The target is a DUF427 domain-containing protein.

Target sequence: MSTSNVPNPARSVKTPGPDHPITIERNPSRVVVTVAGRIVADTRDALMLREAHYPPVFYIPRKDVDMALLERTDHSTYCPYKGDAAYFSIPSGGERAVDAIWTYESPFPAVEPIRDHLAFYADRVDSIEQHQ

Starting nanobody, numbered sequentially rather than by an antibody scheme: QVQLQESGGGSVQAGGSLKLSCAASGRTLSSYYIGWFRQAPGQDREFVATIASNGTTFYADSVKGRFTISRDNAKNTGYLQMNSLKPEDTAVYYCAAFRYDPALSIVTDQYWGQGTQVTVSS

Predicted structure:
Amino acid sequence: MSTSNVPNPARSVKTPGPDHPITIERNPSRVVVTVAGRIVADTRDALMLREAHYPPVFYIPRKDVDMALLERTDHSTYCPYKGDAAYFSIPSGGERAVDAIWTYESPFPAVEPIRDHLAFYADRVDSIEQHQ
Amino acid sequence: QVQLQESGGGSVQAGGSLKLSCAASGRTLSSYYIGWFRQAPGQDREFVATIASNGTTFYADSVKGRFTISRDNAKNTGYLQMNSLKPEDTAVYYCAAFRYDPALSIVTDQYWGQGTQVTVSS
Repeated sequence: MSTSNVPNPARSVKTPGPDHPITIERNPSRVVVTVAGRIVADTRDALMLREAHYPPVFYIPRKDVDMALLERTDHSTYCPYKGDAAYFSIPSGGERAVDAIWTYESPFPAVEPIRDHLAFYADRVDSIEQHQ
Repeated sequence: QVQLQESGGGSVQAGGSLKLSCAASGRTLSSYYIGWFRQAPGQDREFVATIASNGTTFYADSVKGRFTISRDNAKNTGYLQMNSLKPEDTAVYYCAAFRYDPALSIVTDQYWGQGTQVTVSS
């Protein structure tokens, strides 16, 4: 029969699996994010998200981020594995730090543990350091 | 046309050290992540370490404290210093360079080397 398809919302939803695995594990090391000489985040409770063959990403609990240094923006993106991302800039970092931080306020079930965590683009901050 | 060439692999006794290099040609990789991955026979390719353009590093737990990733953007080269090697580090090691937006799970420019064998004997 006809599969003219529903034109659909452009928003596919994908579940992690053998072709695109996602794992999330606690990282007990201290993770510190610095911008313009200021510590923006400092935690021993980061999660490390590993996805497919991609570089891992630290997800830092919101409680360990200095939110007063951040400015929420109107930028948003969509990940078919993780959901809608909202963004923050770090004003002290200037143009480089525009939309430097993303977060999923309603993550998909497969990545639920990253709820209430912020992640940083490594090239939009001065450093993301991992200490023992 | 981008080419990544690994070097520095070989055989070493447990407890020894090796330093891998990944030289890029055809394109400057200063804005790319450089990563090292490894694959032992019968296993999936495993993340080892990455280094972002600004020098931020990430390591697999199994190598943390023993391996150090670095880069020299002027030479368009990445490095993996491997110390205190164990037999379970035996694998083919692959260099990769890529651009990646983790918020969208998108990789746009991805290049892989041919691999270099590392064998650690007990």

All structures and binding changes here are computational predictions, not experimental observations.

## Variant 1: CDR3

What does A103N do to the starting design?

Prediction: The modelled interaction gets much weaker. The binder's Ala103 packs against target Trp102, and its backbone hydrogen-bonds to target Tyr104. Asparagine yields no reliable pose, perhaps because a larger, polar group suits this aromatic spot poorly.

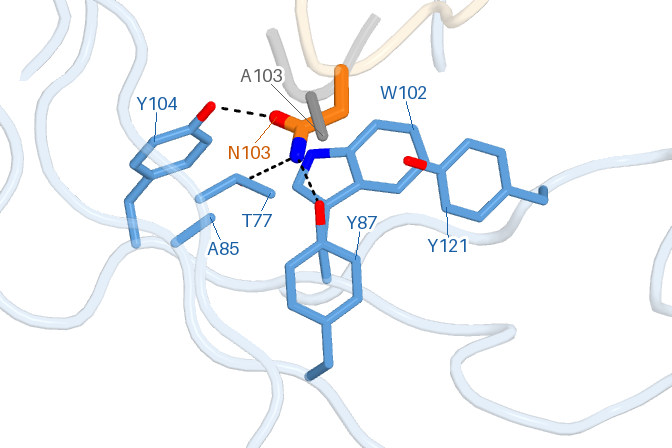
A103N near target Trp102 and Tyr104, with the old side chain gray, the new one orange and target residues blue. These views use one predicted model apiece and draw its polar contacts as dashes; the text goes by what most predictions agree on, which may be fewer bonds.

## Variant 2: All three CDRs

How does Y33W/T56I/F98H fare?

Prediction: Predicted affinity decreases. Binder positions 33 and 98 keep touching target Pro55, and the tryptophan also reaches Ala122. Isoleucine lacks the hydroxyl with which Thr56 bonds to the backbone of target Ile128, and only grazes that residue. This may matter, but the mutations cannot be judged separately.

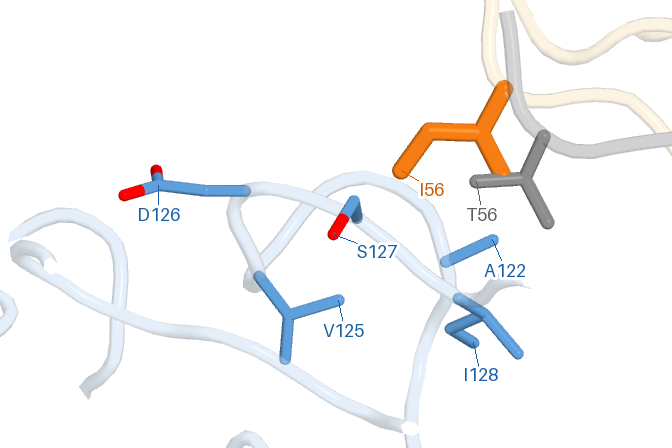
T56I beside target Ala122 and Ile128.

## Variant 3: CDR3

What follows from Y100F/A103S/L104Y?

Prediction: Modelled binding weakens sharply, with no dependable pose. Phenylalanine cannot make the hydrogen bond from binder Tyr100 to target Glu51, serine adds polarity beside target Trp102, and tyrosine adds bulk by target Thr77. Any of these could contribute.

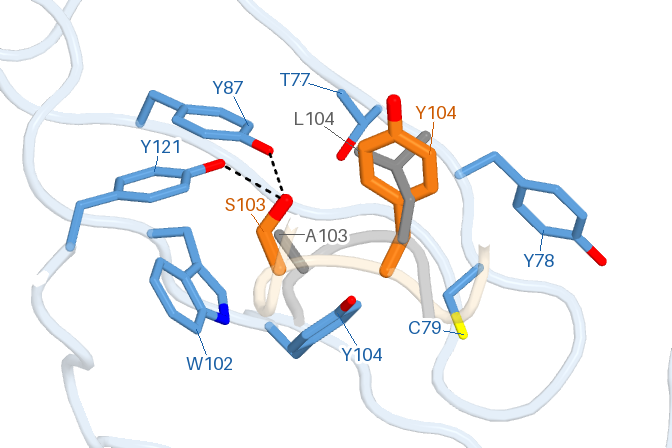
A103S and L104Y near target Thr77, Trp102 and Tyr104.

## Variant 4: CDR3

What happens with P102V?

Prediction: Predicted affinity falls steeply. The binder's Pro102 nestles against target Val57, Trp102 and Tyr121, with a backbone hydrogen bond to Lys82. Valine is also hydrophobic, yet gives no trustworthy pose, suggesting that proline's ring shape or backbone constraint matters.

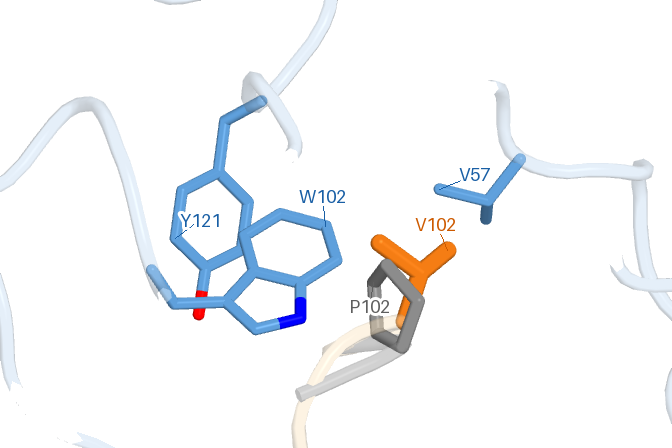
P102V among target Val57, Trp102 and Tyr121.

## Variant 5: CDR2

What is the effect of T56N?

Prediction: The modelled interaction gets much stronger. Binder position 56 trades its hydrogen bond to the target backbone at Ile128 for one at Ala122, which the longer amide may reach more comfortably. Binder Asn54 gains packing on target Asp123, and Lys64 bonds to the backbone of target Gln130. Although Tyr33 leaves target Pro55 and Tyr100 loses its bond to target Glu51, this becomes the working design.

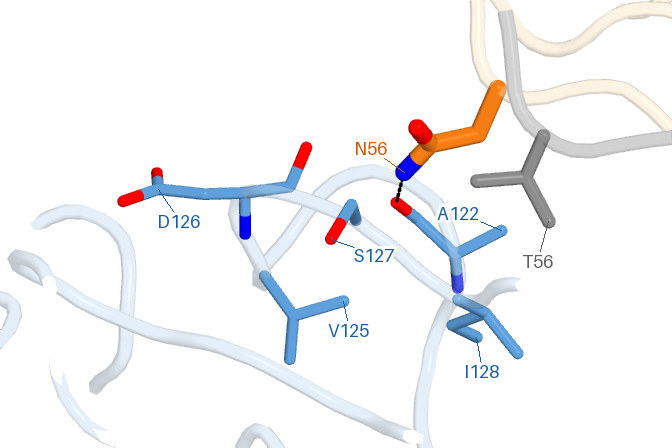
T56N beside target Ala122, Val125 and Ile128.

## Variant 6: CDR1

What does Y33F change?

Prediction: Predicted affinity stays about level. Binder Tyr33 only brushes target Ala122 and Asp123, so its hydroxyl seems dispensable. Phenylalanine packs on Ala122, and binder Tyr59 gains a backbone bond to target Gln130, without net benefit. Tyr33 stays.

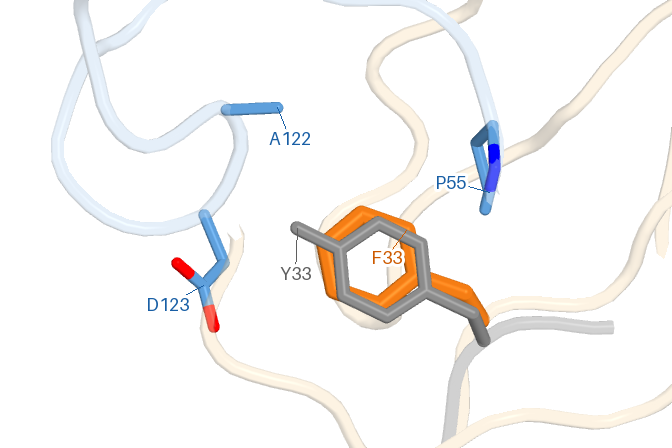
Y33F near target Ala122 and Asp123.

## Variant 7: CDR2 and CDR3

Where does F58Y/Y100L/D101N lead?

Prediction: The modelled interaction becomes far weaker. Binder Tyr58 keeps target Phe58 but loses Met48 and Pro56, while Leu100 and Asn101 retain their predecessors' partners. The recently gained Asn54 and Lys64 contacts disappear, and binder Pro102 leaves target Val57. No single mutation can be blamed.

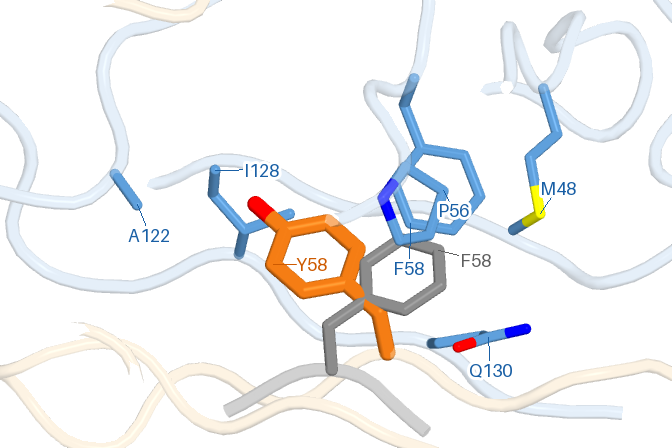
F58Y near target Met48, Pro56 and Phe58.

## Variant 8: CDR2 and CDR3

How do the isoleucines of T50I/L104I/V107I perform?

Prediction: Computed affinity drops. Binder positions 50 and 107 still touch target Pro55 and Tyr54, respectively, and Ile104 extends from target Thr77 to Tyr78 and Cys79. However, binder Pro102 loses target Val57 and Lys82, so the added packing may come at the cost of the loop's seating.

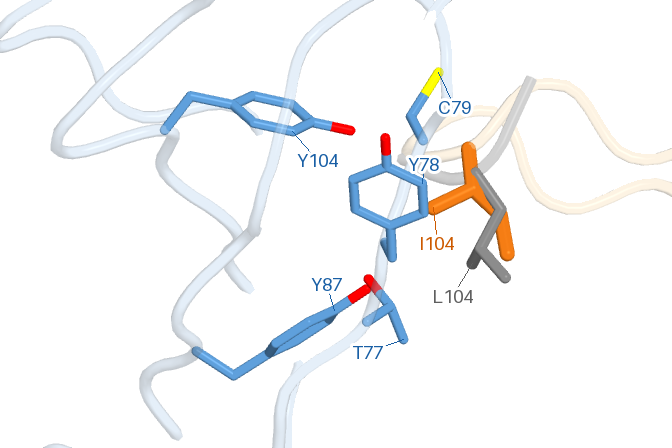
L104I beside target Thr77, Tyr78 and Cys79.

## Variant 9: CDR3

What comes of A103W?

Prediction: The modelled interaction gets weaker. The tryptophan lies against target His75, giving up alanine's contacts with Trp102 and Tyr104. Binder Asp101 loses target Tyr121 and Pro102 loses Val57, and new bonds from Tyr33 to the target backbone do not compensate. The large ring probably cannot fit where alanine sits.

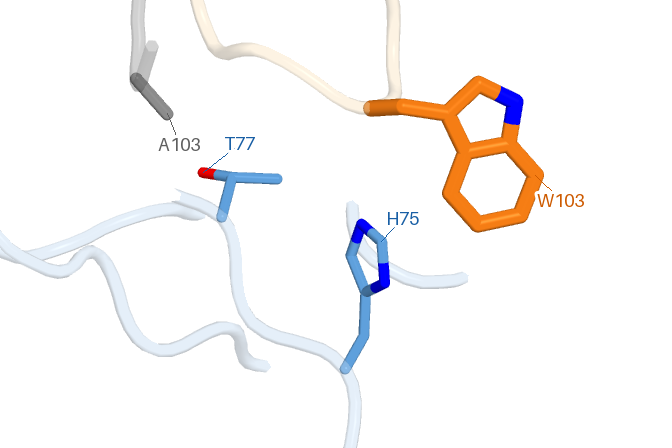
A103W near target His75 and Thr77, with the old binder laid onto the new pose.

## Variant 10: CDR3

How does binding respond to S105L?

Prediction: Modelled binding is essentially unchanged. Binder Ser105 hydrogen-bonds to target Glu51 and Lys82, whereas leucine packs on Glu51 and Tyr54. Binder Pro102 loses Val57 and Lys82, but Ala103 takes up a backbone bond to that lysine. The exchanges appear to balance, and serine stays.

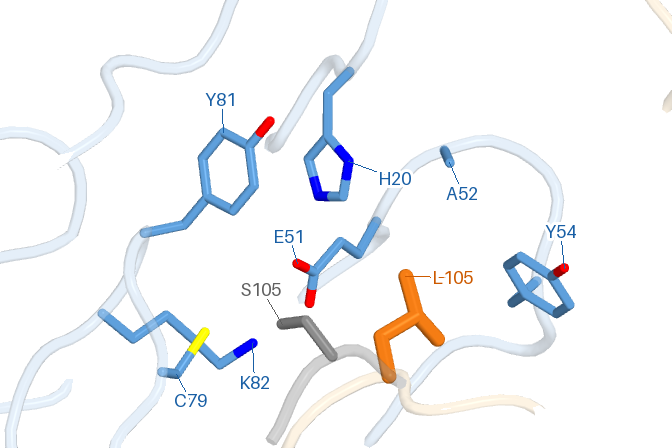
S105L among target Glu51, Tyr54 and Lys82.

## Variant 11: CDR3

What about A103D?

Prediction: Predicted affinity decreases. Aspartate leaves target Trp102 and Tyr104 for packing on Thr77 and a backbone bond to Tyr121. As with tryptophan, binder Asp101 loses Tyr121 and Pro102 loses Val57. Together, the substitutions at 103 suggest a site suited to something small and nonpolar.

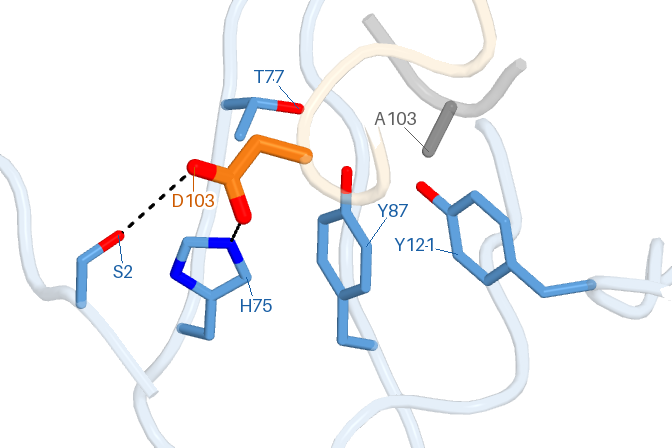
A103D near target Thr77 and Tyr121, with the old binder laid onto the new pose.

## Variant 12: CDR3

What does P102T bring?

Prediction: The modelled interaction weakens greatly. Threonine keeps target Val57, Trp102 and the backbone bond to Lys82, but loses Tyr121. That modest contact change hardly explains the size of the drop. As with valine, losing proline's rigidity may be the greater cost.

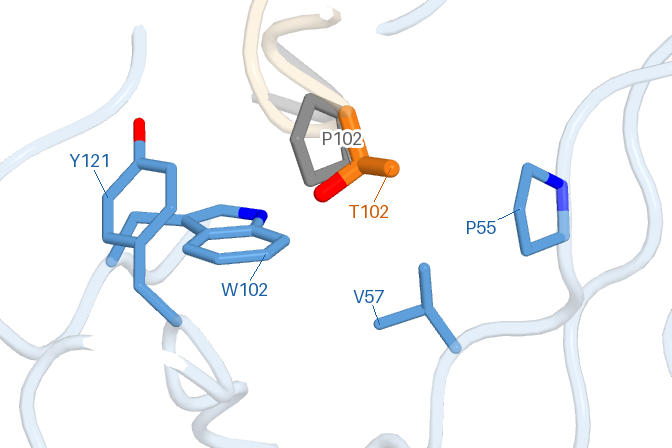
P102T among target Val57, Trp102 and Tyr121.

## Variant 13: CDR2 and CDR3

How does F58L/F98H/L104P turn out?

Prediction: Computed affinity declines, and the binder shifts on the target. Leu58 moves to target His53 and Tyr54, His98 trades target Pro55 for a hydrogen bond to Tyr54, and Pro104 stays on target Thr77. Binder Asn54 loses its bond to the target's Ala122 backbone. The new arrangement seems a poorer fit, though which mutation drives it is unclear.

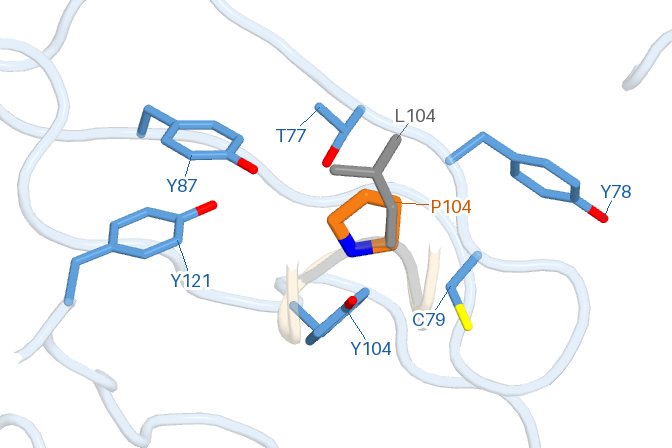
L104P near target Thr77 and Tyr78.

## Variant 14: CDR3

What results from D101S?

Prediction: The modelled interaction gets weaker. Binder Asp101 both hydrogen-bonds to and packs on target Tyr121, which the shorter serine scarcely reaches. Neighbouring Pro102 also loses target Val57 and Lys82, suggesting that aspartate helps hold the loop in place.

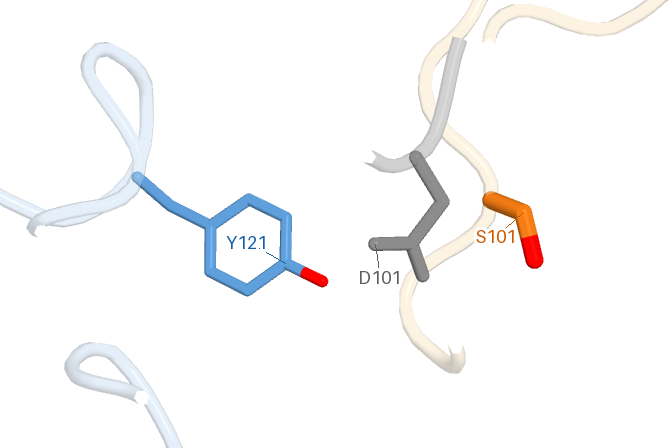
D101S beside target Tyr121.

## Variant 15: CDR2 and CDR3

What happens under T50S/F58G/P102R?

Prediction: Predicted affinity decreases sharply. Binder Ser50 and Gly58 make no lasting contact, giving up target Pro55 and the Met48, Pro56 and Phe58 patch. Long, charged Arg102 only skims target Tyr121. The loss fits the other proline replacements, though all three mutations remove packing.

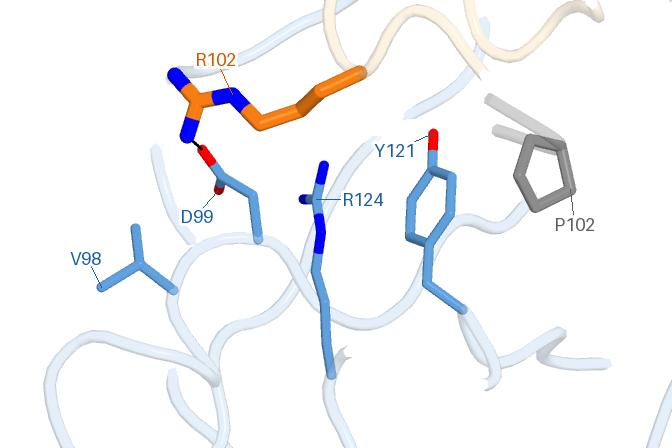
P102R near target Tyr121 and Arg124, with the old binder laid onto the new pose.

## Variant 16: CDR3

What difference does Y100W make?

Prediction: Predicted affinity increases. Binder Tyr100 packs on target Tyr54 and Pro55, and tryptophan keeps both while reaching Val57. With the hydrogen bond to target Glu51 already absent, there is probably little cost in trading a hydroxyl for a broader ring. Y100W joins T56N in the working design.

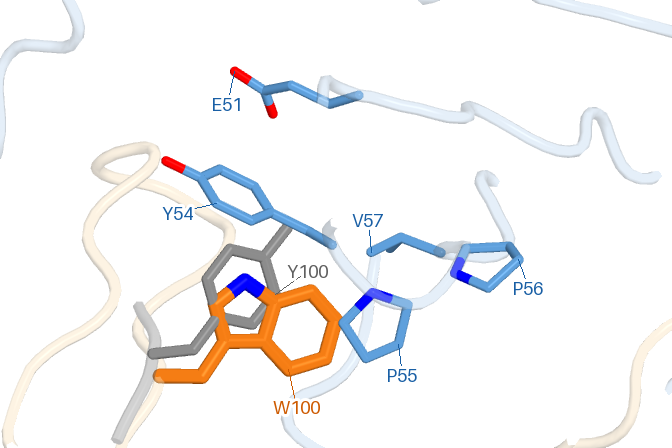
Y100W against target Tyr54, Pro55 and Val57.

## Variant 17: CDR2 and CDR3

How does F58I/R99L/L104E compare?

Prediction: The modelled interaction gets stronger, and all three mutations are kept. Binder Ile58 retains target Phe58 but loses Met48 and Pro56. Position 99 makes no stable contact before or after, and Glu104 packs on target Thr77 as leucine did. Elsewhere, binder Tyr33, Tyr59 and Trp112 gain contacts with target Ala122, Gln130 and His53, respectively, while Trp100 loses Val57 and Phe47 loses Pro55. The contacts do not clearly explain the gain, and no mutation can be credited alone.

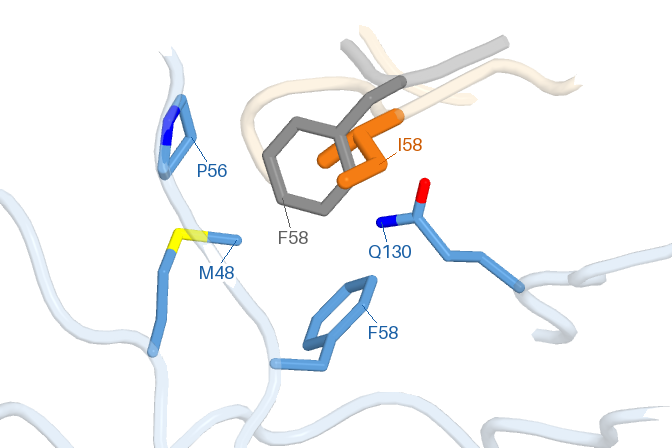
F58I near target Met48, Pro56 and Phe58.

## What the predictions favor

The best design overall carries T56N/F58I/R99L/Y100W/L104E. Its modelled interface is confident, and its predicted affinity is far above that of the start.

Final sequence: QVQLQESGGGSVQAGGSLKLSCAASGRTLSSYYIGWFRQAPGQDREFVATIASNGNTIYADSVKGRFTISRDNAKNTGYLQMNSLKPEDTAVYYCAAFLWDPAESIVTDQYWGQGTQVTVSS

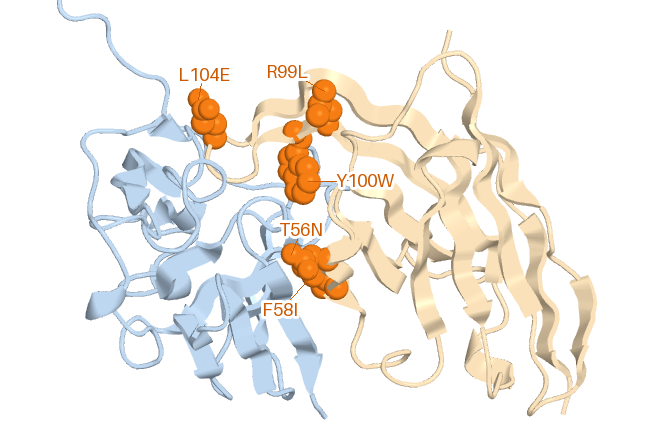
The final complex, with the target pale blue, the binder pale orange and side chains that differ from the start as orange spheres.

In CDR3, the predictions favor Asp101, Pro102 and Ala103 against the target's Tyr121, Val57, Trp102 and Tyr104: a hydrogen-bond acceptor, a rigid ring and a small nonpolar side chain. They also favor a broad aromatic at binder position 100, over target Tyr54 and Pro55.

In CDR2, they favor asparagine at 56, which in the final model joins Asn54 in hydrogen-bonding to the target backbone at Ala122 and Val125. A hydrophobic side chain at binder position 58 covers target Phe58. There is more latitude at binder position 33, which accepts tyrosine or phenylalanine, and at 105, which accepts serine or leucine.

The predictions argue against replacing Pro102, putting bulky or polar groups at 103, or shortening Asp101 to serine. Extra contacts elsewhere tend not to pay when this stretch of CDR3 loses its hold.